A protein surface made of β-strands and their adjoining loops poses a problem of balance. The site considered here, on a proteinase inhibitor I42 chagasin domain-containing protein from Flavobacteriaceae, mixes amides, hydroxyls and charged groups with a few aliphatic side chains. Water already serves the polar groups well, so a binder must replace the hydrogen bonds it displaces while fitting closely against whatever nonpolar surface is available.

The target sequence is: MKHLKYLAVLCLLITISSCTSGPLTETDNNTTVEYQLDSPFQIQLEGDAQGKNKWVLQSEIEPVISLTDQNTKVENNKTIYTFNFKVNTDGEKNLVLSYQTEGLESKTFQVKVIAGTMGRILEE

The starting binder, a nanobody, is: QVQLQESGGGLVQAGGSLRLSCAASGSTSDILITGWYRQAPGKEREFVAGILVERRTHYADSVKGRFTISRDNAKNTVYLQMNSLKPEDTAVYYCAVVPFGSPNIVPDDPSQYKYWGQGTQVTVSS

Modelled complex:
């Protein structure tokens, strides 16, 4: 049981520091990520192939972060949503996307973005 | 921690309108959903309306078309505009918040809401 507690702590640290290359996906939901100024980053989410429902950015992210582009493609009977962002200024933002459905439960993707603050926070 | 203060309740005649306010303070950047619930005497608390962050809204069937939920980000305040009020709308109205990071989003499930206001009475006379 002690090694399970260490695994839980390690997973928490990994979720706080998801700075690796590649898009953020559903596995990064409810985590904190850090990016330096001018860093691009990507969120990639799956939806139904029918296209009646869609992922939509719900949070106000400017001026800290900008949405630079978004696109979709259908692959393997699923719709893949790609959202491209750029970090512009120092700050923190709770980034929220929702999967819009008619009159039913809404799925969300939630990530806290810490922008460009490490050098300023840590300066002595 | 989020603190909630409702206002705008009162007595109104059937067919009238009323606007409720829910002012939030504390860690307001951490709000995911703000919802309105109501409880009439002898009944369970029931969902009225909810707003996901700033834009996505959801309504109970009984109020759809008559009530509108909206948000003023500058004031950290969510409003419930209630038009065409009926005597069956009489209840104590509560605002409530689901915090950022909540894993399962069911706007009409009161167990998802961590923070609740004290309530404001709405009375609709016939």
């Amino acid at each position: 049981m002690k090694h399970l507690k260490y695994l839980a702590v390690l997973c928490l640290l990994i979720t706080i520091s998801s700075c690796t290359s590649g898009p953020l996906t559903e596995t990064d939901n409810n985590t904190t990520v850090e990016y330096q100024l001018d860093s691009p980053f990507q969120i990639q989410l799956e939806g139904d192939a029918q296209g009646k429902n869609k992922w939509v950015l719900q949070s106000e992210i400017e001026p800290v972060i900008s949405l630079t582009d978004q696109n979709t493609k259908v692959e393997n009977n699923k719709t893949i949503y790609t959202f491209n962002f750029k970090v512009n200024t120092d700050g923190e933002k709770n980034l929220v996307l929702s999967y819009q459905t008619e009159g039913l439960e809404s799925k969300t993707f939630q990530v806290k973005v810490i922008a460009g603050t490490m050098g300023r926070i840590l300066e002595e | 921690q989020v603190q909630l203060q409702e206002s705008g309740g009162g007595l109104v005649q059937a067919g009238g309108s009323l606007r409720l306010s829910c002012a939030a303070s504390g860690s307001t950047s951490d709000i995911l959903i703000t919802g309105w619930y109501r409880q009439a005497p002898g009944k369970e608390r029931e969902f009225v309306a909810g707003i996901l962050v700033e834009r996505r809204t959801h309504y109970a069937d009984s109020v759809k078309g008559r009530f509108t939920i909206s948000r003023d980000n500058a004031k950290n305040t969510v409003y419930l505009q209630m038009n065409s009020l009926k005597p069956e709308d009489t209840a104590v109205y509560y605002c409530a918040v689901v915090p950022f990071g909540s894993p399962n989003i069911v706007p009409d499930d009161p167990s998802q809401y961590k923070y609740w206001g004290q309530g404001t009475q709405v009375t609709v006379s016939s």

Residues are numbered sequentially along each chain, without an antibody numbering scheme. All structures and binding effects described here are inferred by computation, and none is measured.

At the outset, the nanobody's CDR1 loop lies against N94, V96 and Q110 of the target, its CDR2 reaches V96, Q100, T101 and T108, and its CDR3 runs across N30, N94, V96 and several residues from E105 to V111. Each design is made from, and compared with, the best one so far, called the parent. Replacements are always in the binder.

The first design changes V to Q at position 53, and predicted affinity falls sharply. In the parent, this CDR2 valine rests against the target's V96, a simple pairing of nonpolar groups. With glutamine, the model finds no reliable binding arrangement. In these surroundings, the longer, polar side chain apparently cannot make up for the valine's fit.

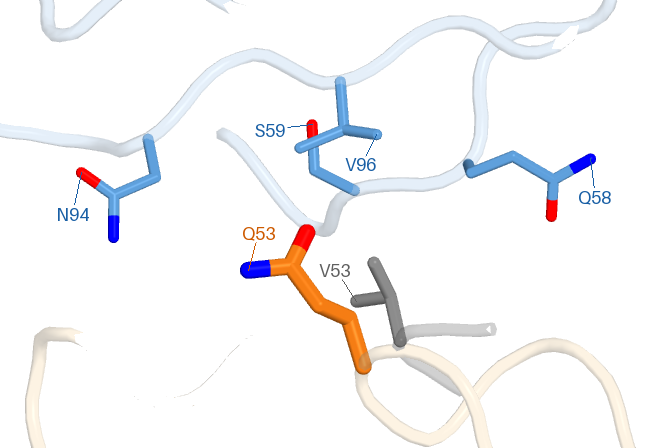
V to Q at position 53, near target Q58, S59, N94 and V96, with the old side chain in gray, the new one in orange and target residues in blue. Here and below, any dashes link polar atoms that lie close in one sampled model; the text goes by what most predictions agree on, which may be fewer bonds.

Replacing S with D at position 102 also brings a large fall in predicted affinity. The CDR3 serine takes part in a backbone hydrogen bond with the target's Q110, whereas the aspartate design has no well-defined complex. A carboxylate is costly to strip of water and may disturb a loop that sits this close to the target.

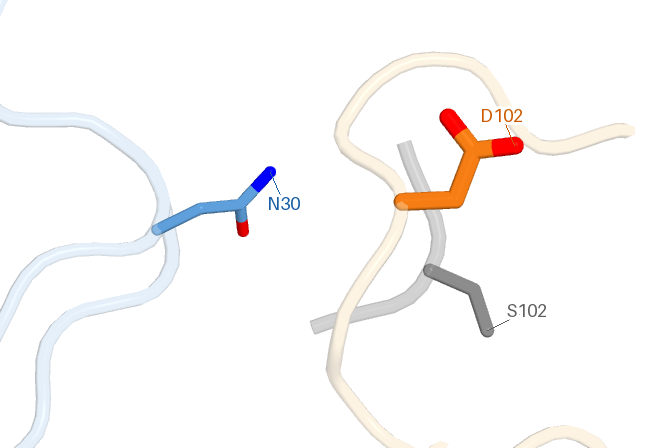
S to D at position 102, overlaid on the parent's pose, near target N30.

With L to Q at position 32, predicted affinity drops steeply. The CDR1 leucine lies against the target's V96 and Q110, and glutamine leaves the placement of the binder uncertain. The two side chains are similar in size, which suggests that the leucine's nonpolar, branched tip is what matters.

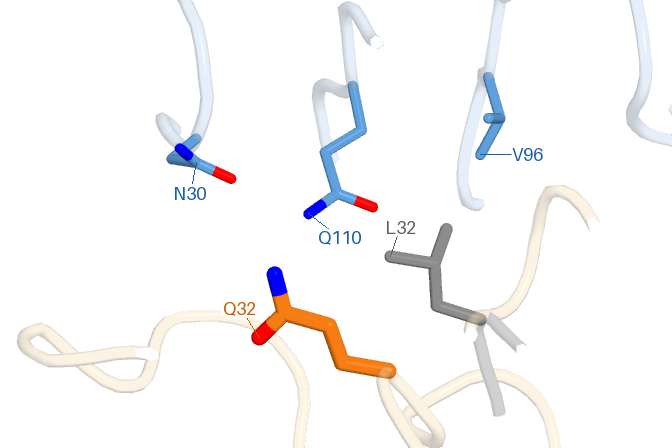
L to Q at position 32, with target N30, V96 and Q110.

I to D at position 105 lowers predicted affinity greatly. The isoleucine, in CDR3, covers the target's T108, whose methyl group offers a small nonpolar foothold. Aspartate substitutes charge for hydrocarbon, and no convincing complex emerges.

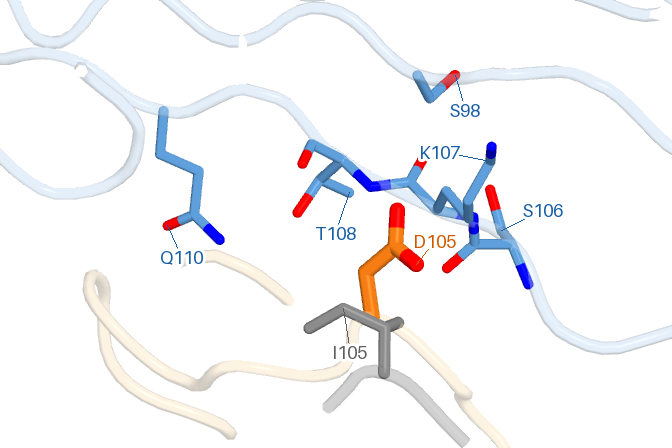
I to D at position 105, overlaid on the parent's pose, near target S106, K107 and T108.

Predicted affinity also falls with I to S at position 105, though less severely. Serine is too short to cover the target's T108 as isoleucine does, and the binding arrangement is again uncertain. Since a neutral replacement also does harm, lost packing is probably part of the penalty, with aspartate's charge adding to it.

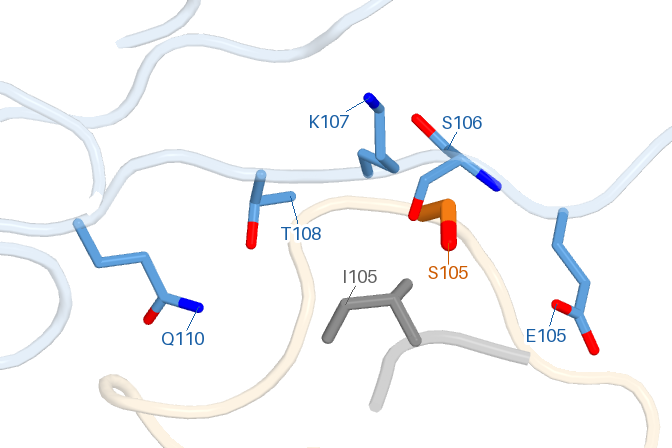
I to S at position 105, overlaid on the parent's pose, near target S106, K107 and T108.

The replacement of G with S at position 101 causes a large fall in predicted affinity. This CDR3 glycine makes backbone hydrogen bonds with the target's N30 and Q110, while the serine design cannot be placed with confidence. Glycine permits close approaches and unusual backbone angles, and even a small side chain may interfere with either.

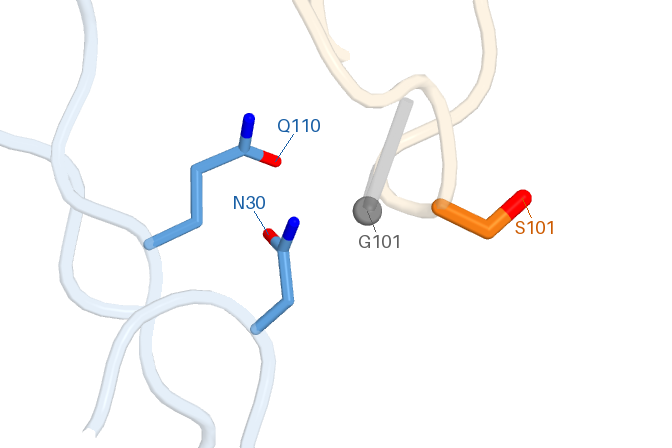
G to S at position 101, overlaid on the parent's pose, with target N30 and Q110.

For R to L at position 56, predicted affinity rises. The CDR2 arginine lies against the target's Q100 and hydrogen-bonds to the backbone of T101; leucine instead settles against the target's Q58. Nearby, the binder's E54 exchanges an unfavorable approach of like charges with the target's E60 for packing and a hydrogen bond to that residue's backbone. The binder's F47 also meets the target's L104. The benefit seems to come from a reseating of the loop that outweighs the lost arginine contacts. This design becomes the parent.

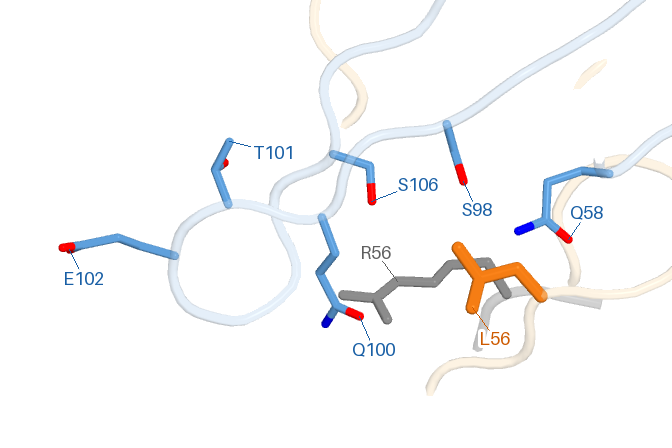
R to L at position 56, with target Q58, Q100 and T101.

Changing L to Y at position 52 sends predicted affinity far down. In the new parent, this CDR2 leucine also touches the target's Q58. Tyrosine yields no dependable complex, perhaps because its long, rigid ring cannot fit the space a leucine occupies.

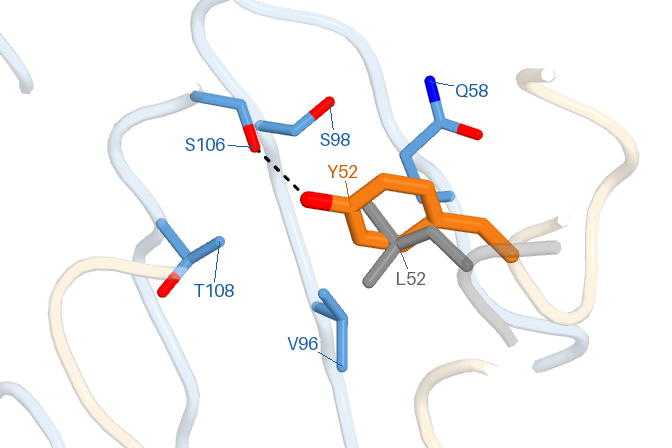
L to Y at position 52, with target Q58, V96 and T108.

S to G at position 29 leaves predicted affinity essentially unchanged. Serine and glycine both make the backbone hydrogen bond from CDR1 to the target's N94, so the side chain appears dispensable. The parent keeps its serine.

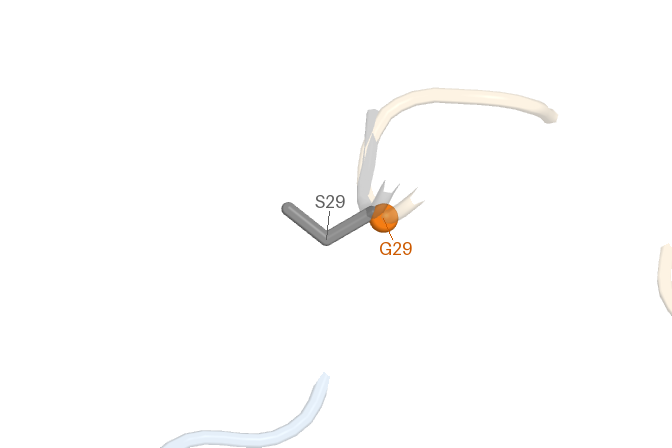
S to G at position 29, with no target residue close enough to be drawn.

The next design combines V to Q at position 53 with N to I at position 104, and predicted affinity rises. Where valine touches the target's S59 and V96, glutamine keeps the V96 contact, lies against Q58 and hydrogen-bonds to S59. In CDR3, an asparagine that only grazes the target's S106 gives way to an isoleucine resting on E105, presumably along its methylene groups. New backbone hydrogen bonds also link the binder's E54 to the target's Q58, and the binder's S102 and P103 to the target's T108.

The same glutamine is predicted to be harmful in the starting design, so context matters. The CDR2 arrangement that comes with the binder's L56 may give the amide a partner, or I104 may supply the gain; neither replacement is isolated in this parent. Both are carried forward.

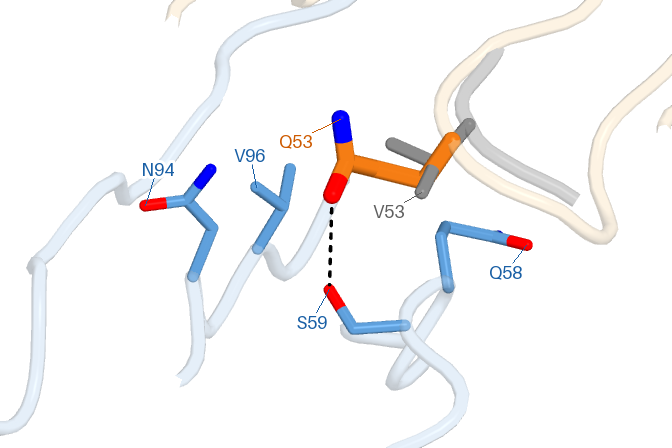
V to Q at position 53, one of the paired replacements, with target Q58, S59, N94 and V96.

Predicted affinity falls heavily with L to K at position 56. The leucine lies against the target's Q58 and shares a backbone hydrogen bond with it, but lysine gives no reliable pose. Together with the earlier comparison to arginine, this suggests that the spot suits a compact nonpolar group better than a long cationic one.

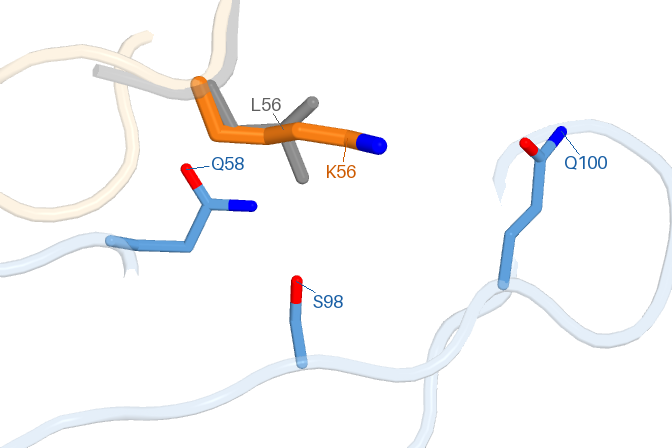
L to K at position 56, overlaid on the parent's pose, near target Q58, S98 and Q100.

Pairing S to Y at position 27 with G to Y at position 101 produces a steep fall in predicted affinity. Neither residue at position 27 holds a lasting contact with the target. At position 101, the glycine's hydrogen bonds to the target's N30 and Q110 dwindle to glancing contacts. The binder's Q53 also loses the target's Q58 and S59, while its I104 gains a contact with the target's K107. Crowding at position 101 is the likelier cause, given the serine result there, although the two tyrosines are not tested separately.

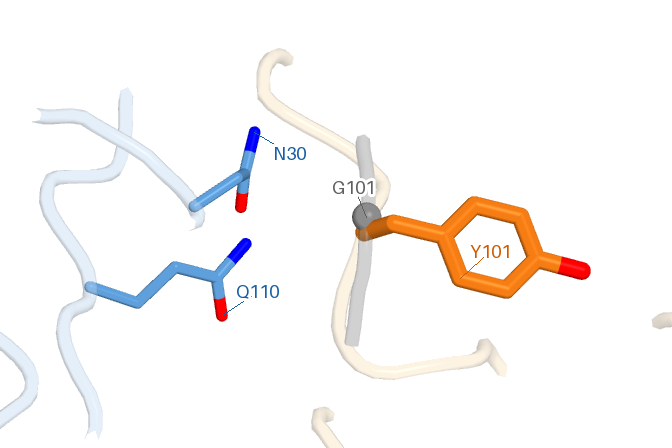
G to Y at position 101, one of the paired replacements, with target N30 and Q110.

When I is changed to H at position 104, predicted affinity falls. Histidine leans on the target's K107 instead of E105, and the binder's neighboring P103 loses a backbone hydrogen bond to the target's T108. Isoleucine may therefore help to hold this stretch of CDR3 against the target strand.

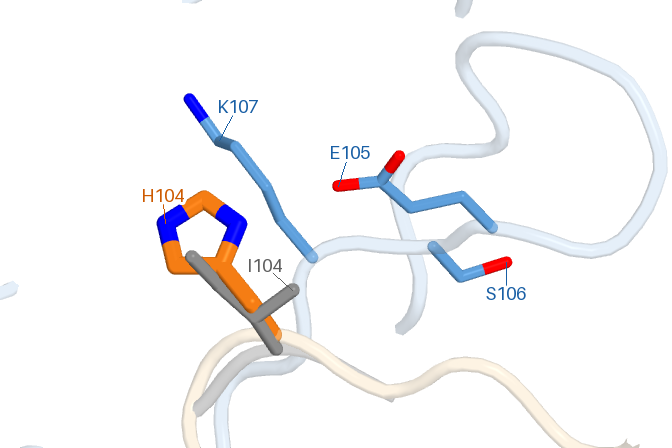
I to H at position 104, with target E105, S106 and K107.

D to S at position 30 makes no appreciable difference to predicted affinity. The CDR1 aspartate, which hydrogen-bonds to the target's N94 in the starting design, now only brushes the target's K112, and serine has no persistent contact. So faint an encounter between opposite charges seems to be worth little. The aspartate stays.

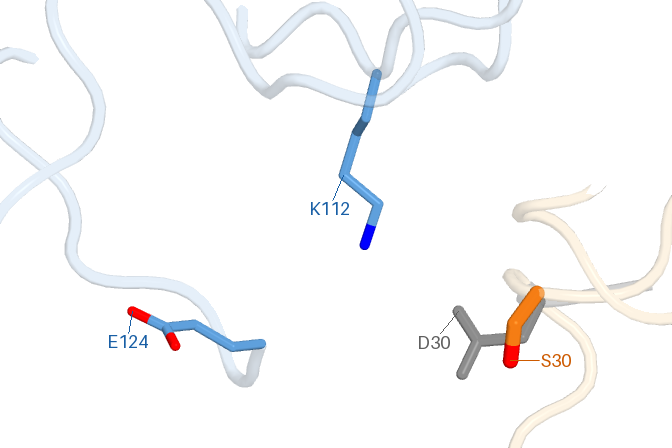
D to S at position 30, with target K112 and E124.

A design with R to I at position 55 and D to W at position 108 shows a fall in predicted affinity. In CDR2, isoleucine retains the arginine's contact with the target's Q58 but cannot supply its hydrogen bond to the backbone of the target's L57. In CDR3, tryptophan touches the target's L104, as aspartate already does. The binder's Q53 loses the target's Q58 and S59, and the binder's H58 loses the target's L104. The added nonpolar surface apparently fails to repay these losses, which cannot be assigned to either replacement alone.

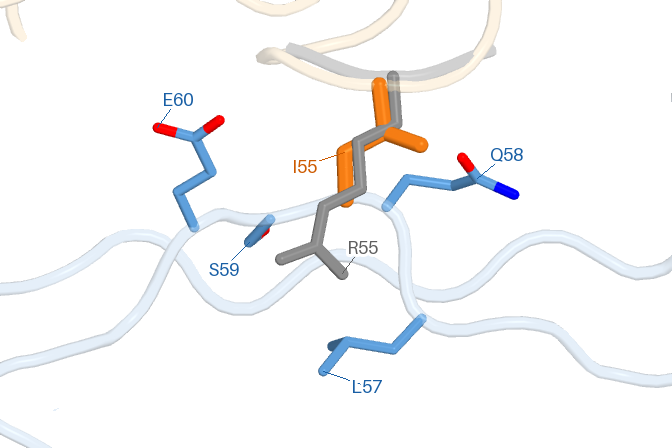
R to I at position 55, one of the paired replacements, with target L57, Q58, S59 and E60.

L to G at position 52 cuts predicted affinity drastically. The leucine by now spans the target's Q58 and V96, and without it no well-defined complex forms in the model. Glycine probably leaves a gap and loosens the loop. As tyrosine is also unfavorable, the position seems to need a side chain of intermediate size.

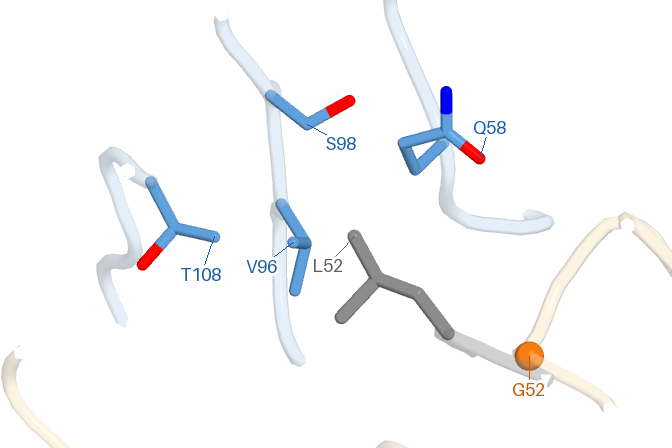
L to G at position 52, with target Q58, V96, S98 and T108.

With F to M at position 100, predicted affinity rises. Both CDR3 residues lie against the target's N94, V96 and Q110, so the contacts alone do not explain the gain. Flexible methionine may follow this surface more closely than a flat ring can. The design becomes the parent.

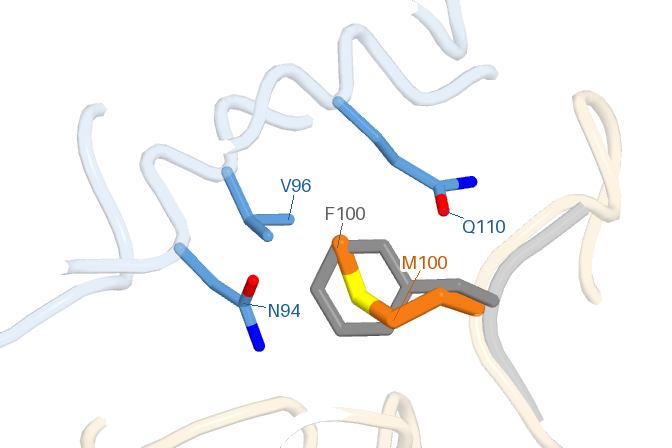
F to M at position 100, with target N94, V96 and Q110.

Predicted affinity holds about steady for S to A at position 29. The backbone hydrogen bond to the target's N94 survives, as it does with glycine, again suggesting that the hydroxyl contributes little. The parent is retained.

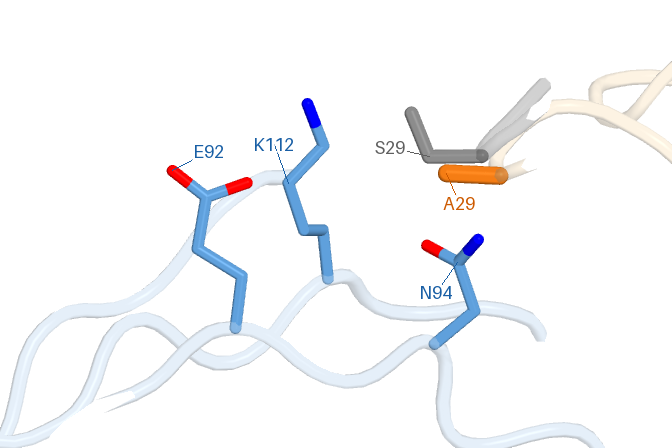
S to A at position 29, with target E92, N94 and K112.

The best design overall thus carries V to Q at position 53, R to L at position 56, F to M at position 100 and N to I at position 104. Its predicted affinity is far above that of the starting nanobody, and its interface is modelled with confidence.

Its sequence is: QVQLQESGGGLVQAGGSLRLSCAASGSTSDILITGWYRQAPGKEREFVAGILQERLTHYADSVKGRFTISRDNAKNTVYLQMNSLKPEDTAVYYCAVVPMGSPIIVPDDPSQYKYWGQGTQVTVSS

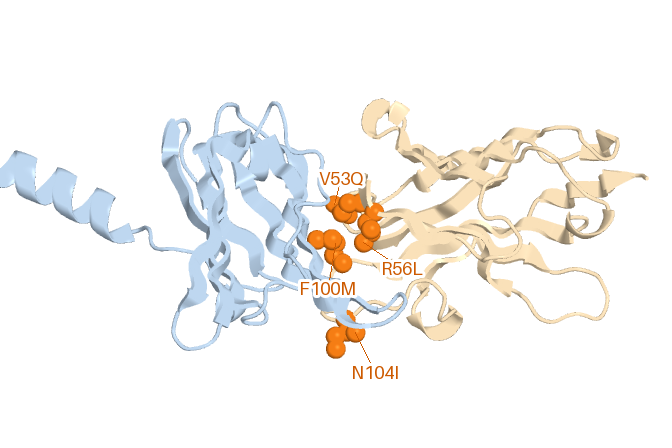
The whole final complex, with the target in pale blue, the binder in pale orange and side chains that differ from the start as orange spheres.

Against this target, the predictions favor well-fitted nonpolar side chains set among backbone hydrogen bonds. The patch around the target's V96 and Q110 is best served by the binder's L32 and M100. The target's Q58 anchors CDR2, with leucines favored at positions 52 and 56. In that setting, the binder's Q53 and R55 can hydrogen-bond to the target's S59 and L57, although their individual contributions remain unresolved. In CDR3, the predictions favor glycine at position 101 and serine at 102, where hydrogen bonds reach the target's N30, T108 and Q110, followed by isoleucines at 104 and 105 to cover the target's E105, S106 and T108.

Positions 29 and 30 tolerate the small replacements tried. The changes to avoid, by these predictions, are a side chain at position 101, a negative charge at 102 or 105, a long positive side chain at 56, a polar residue at 32, 104 or 105, and a residue much larger or smaller than leucine at 52.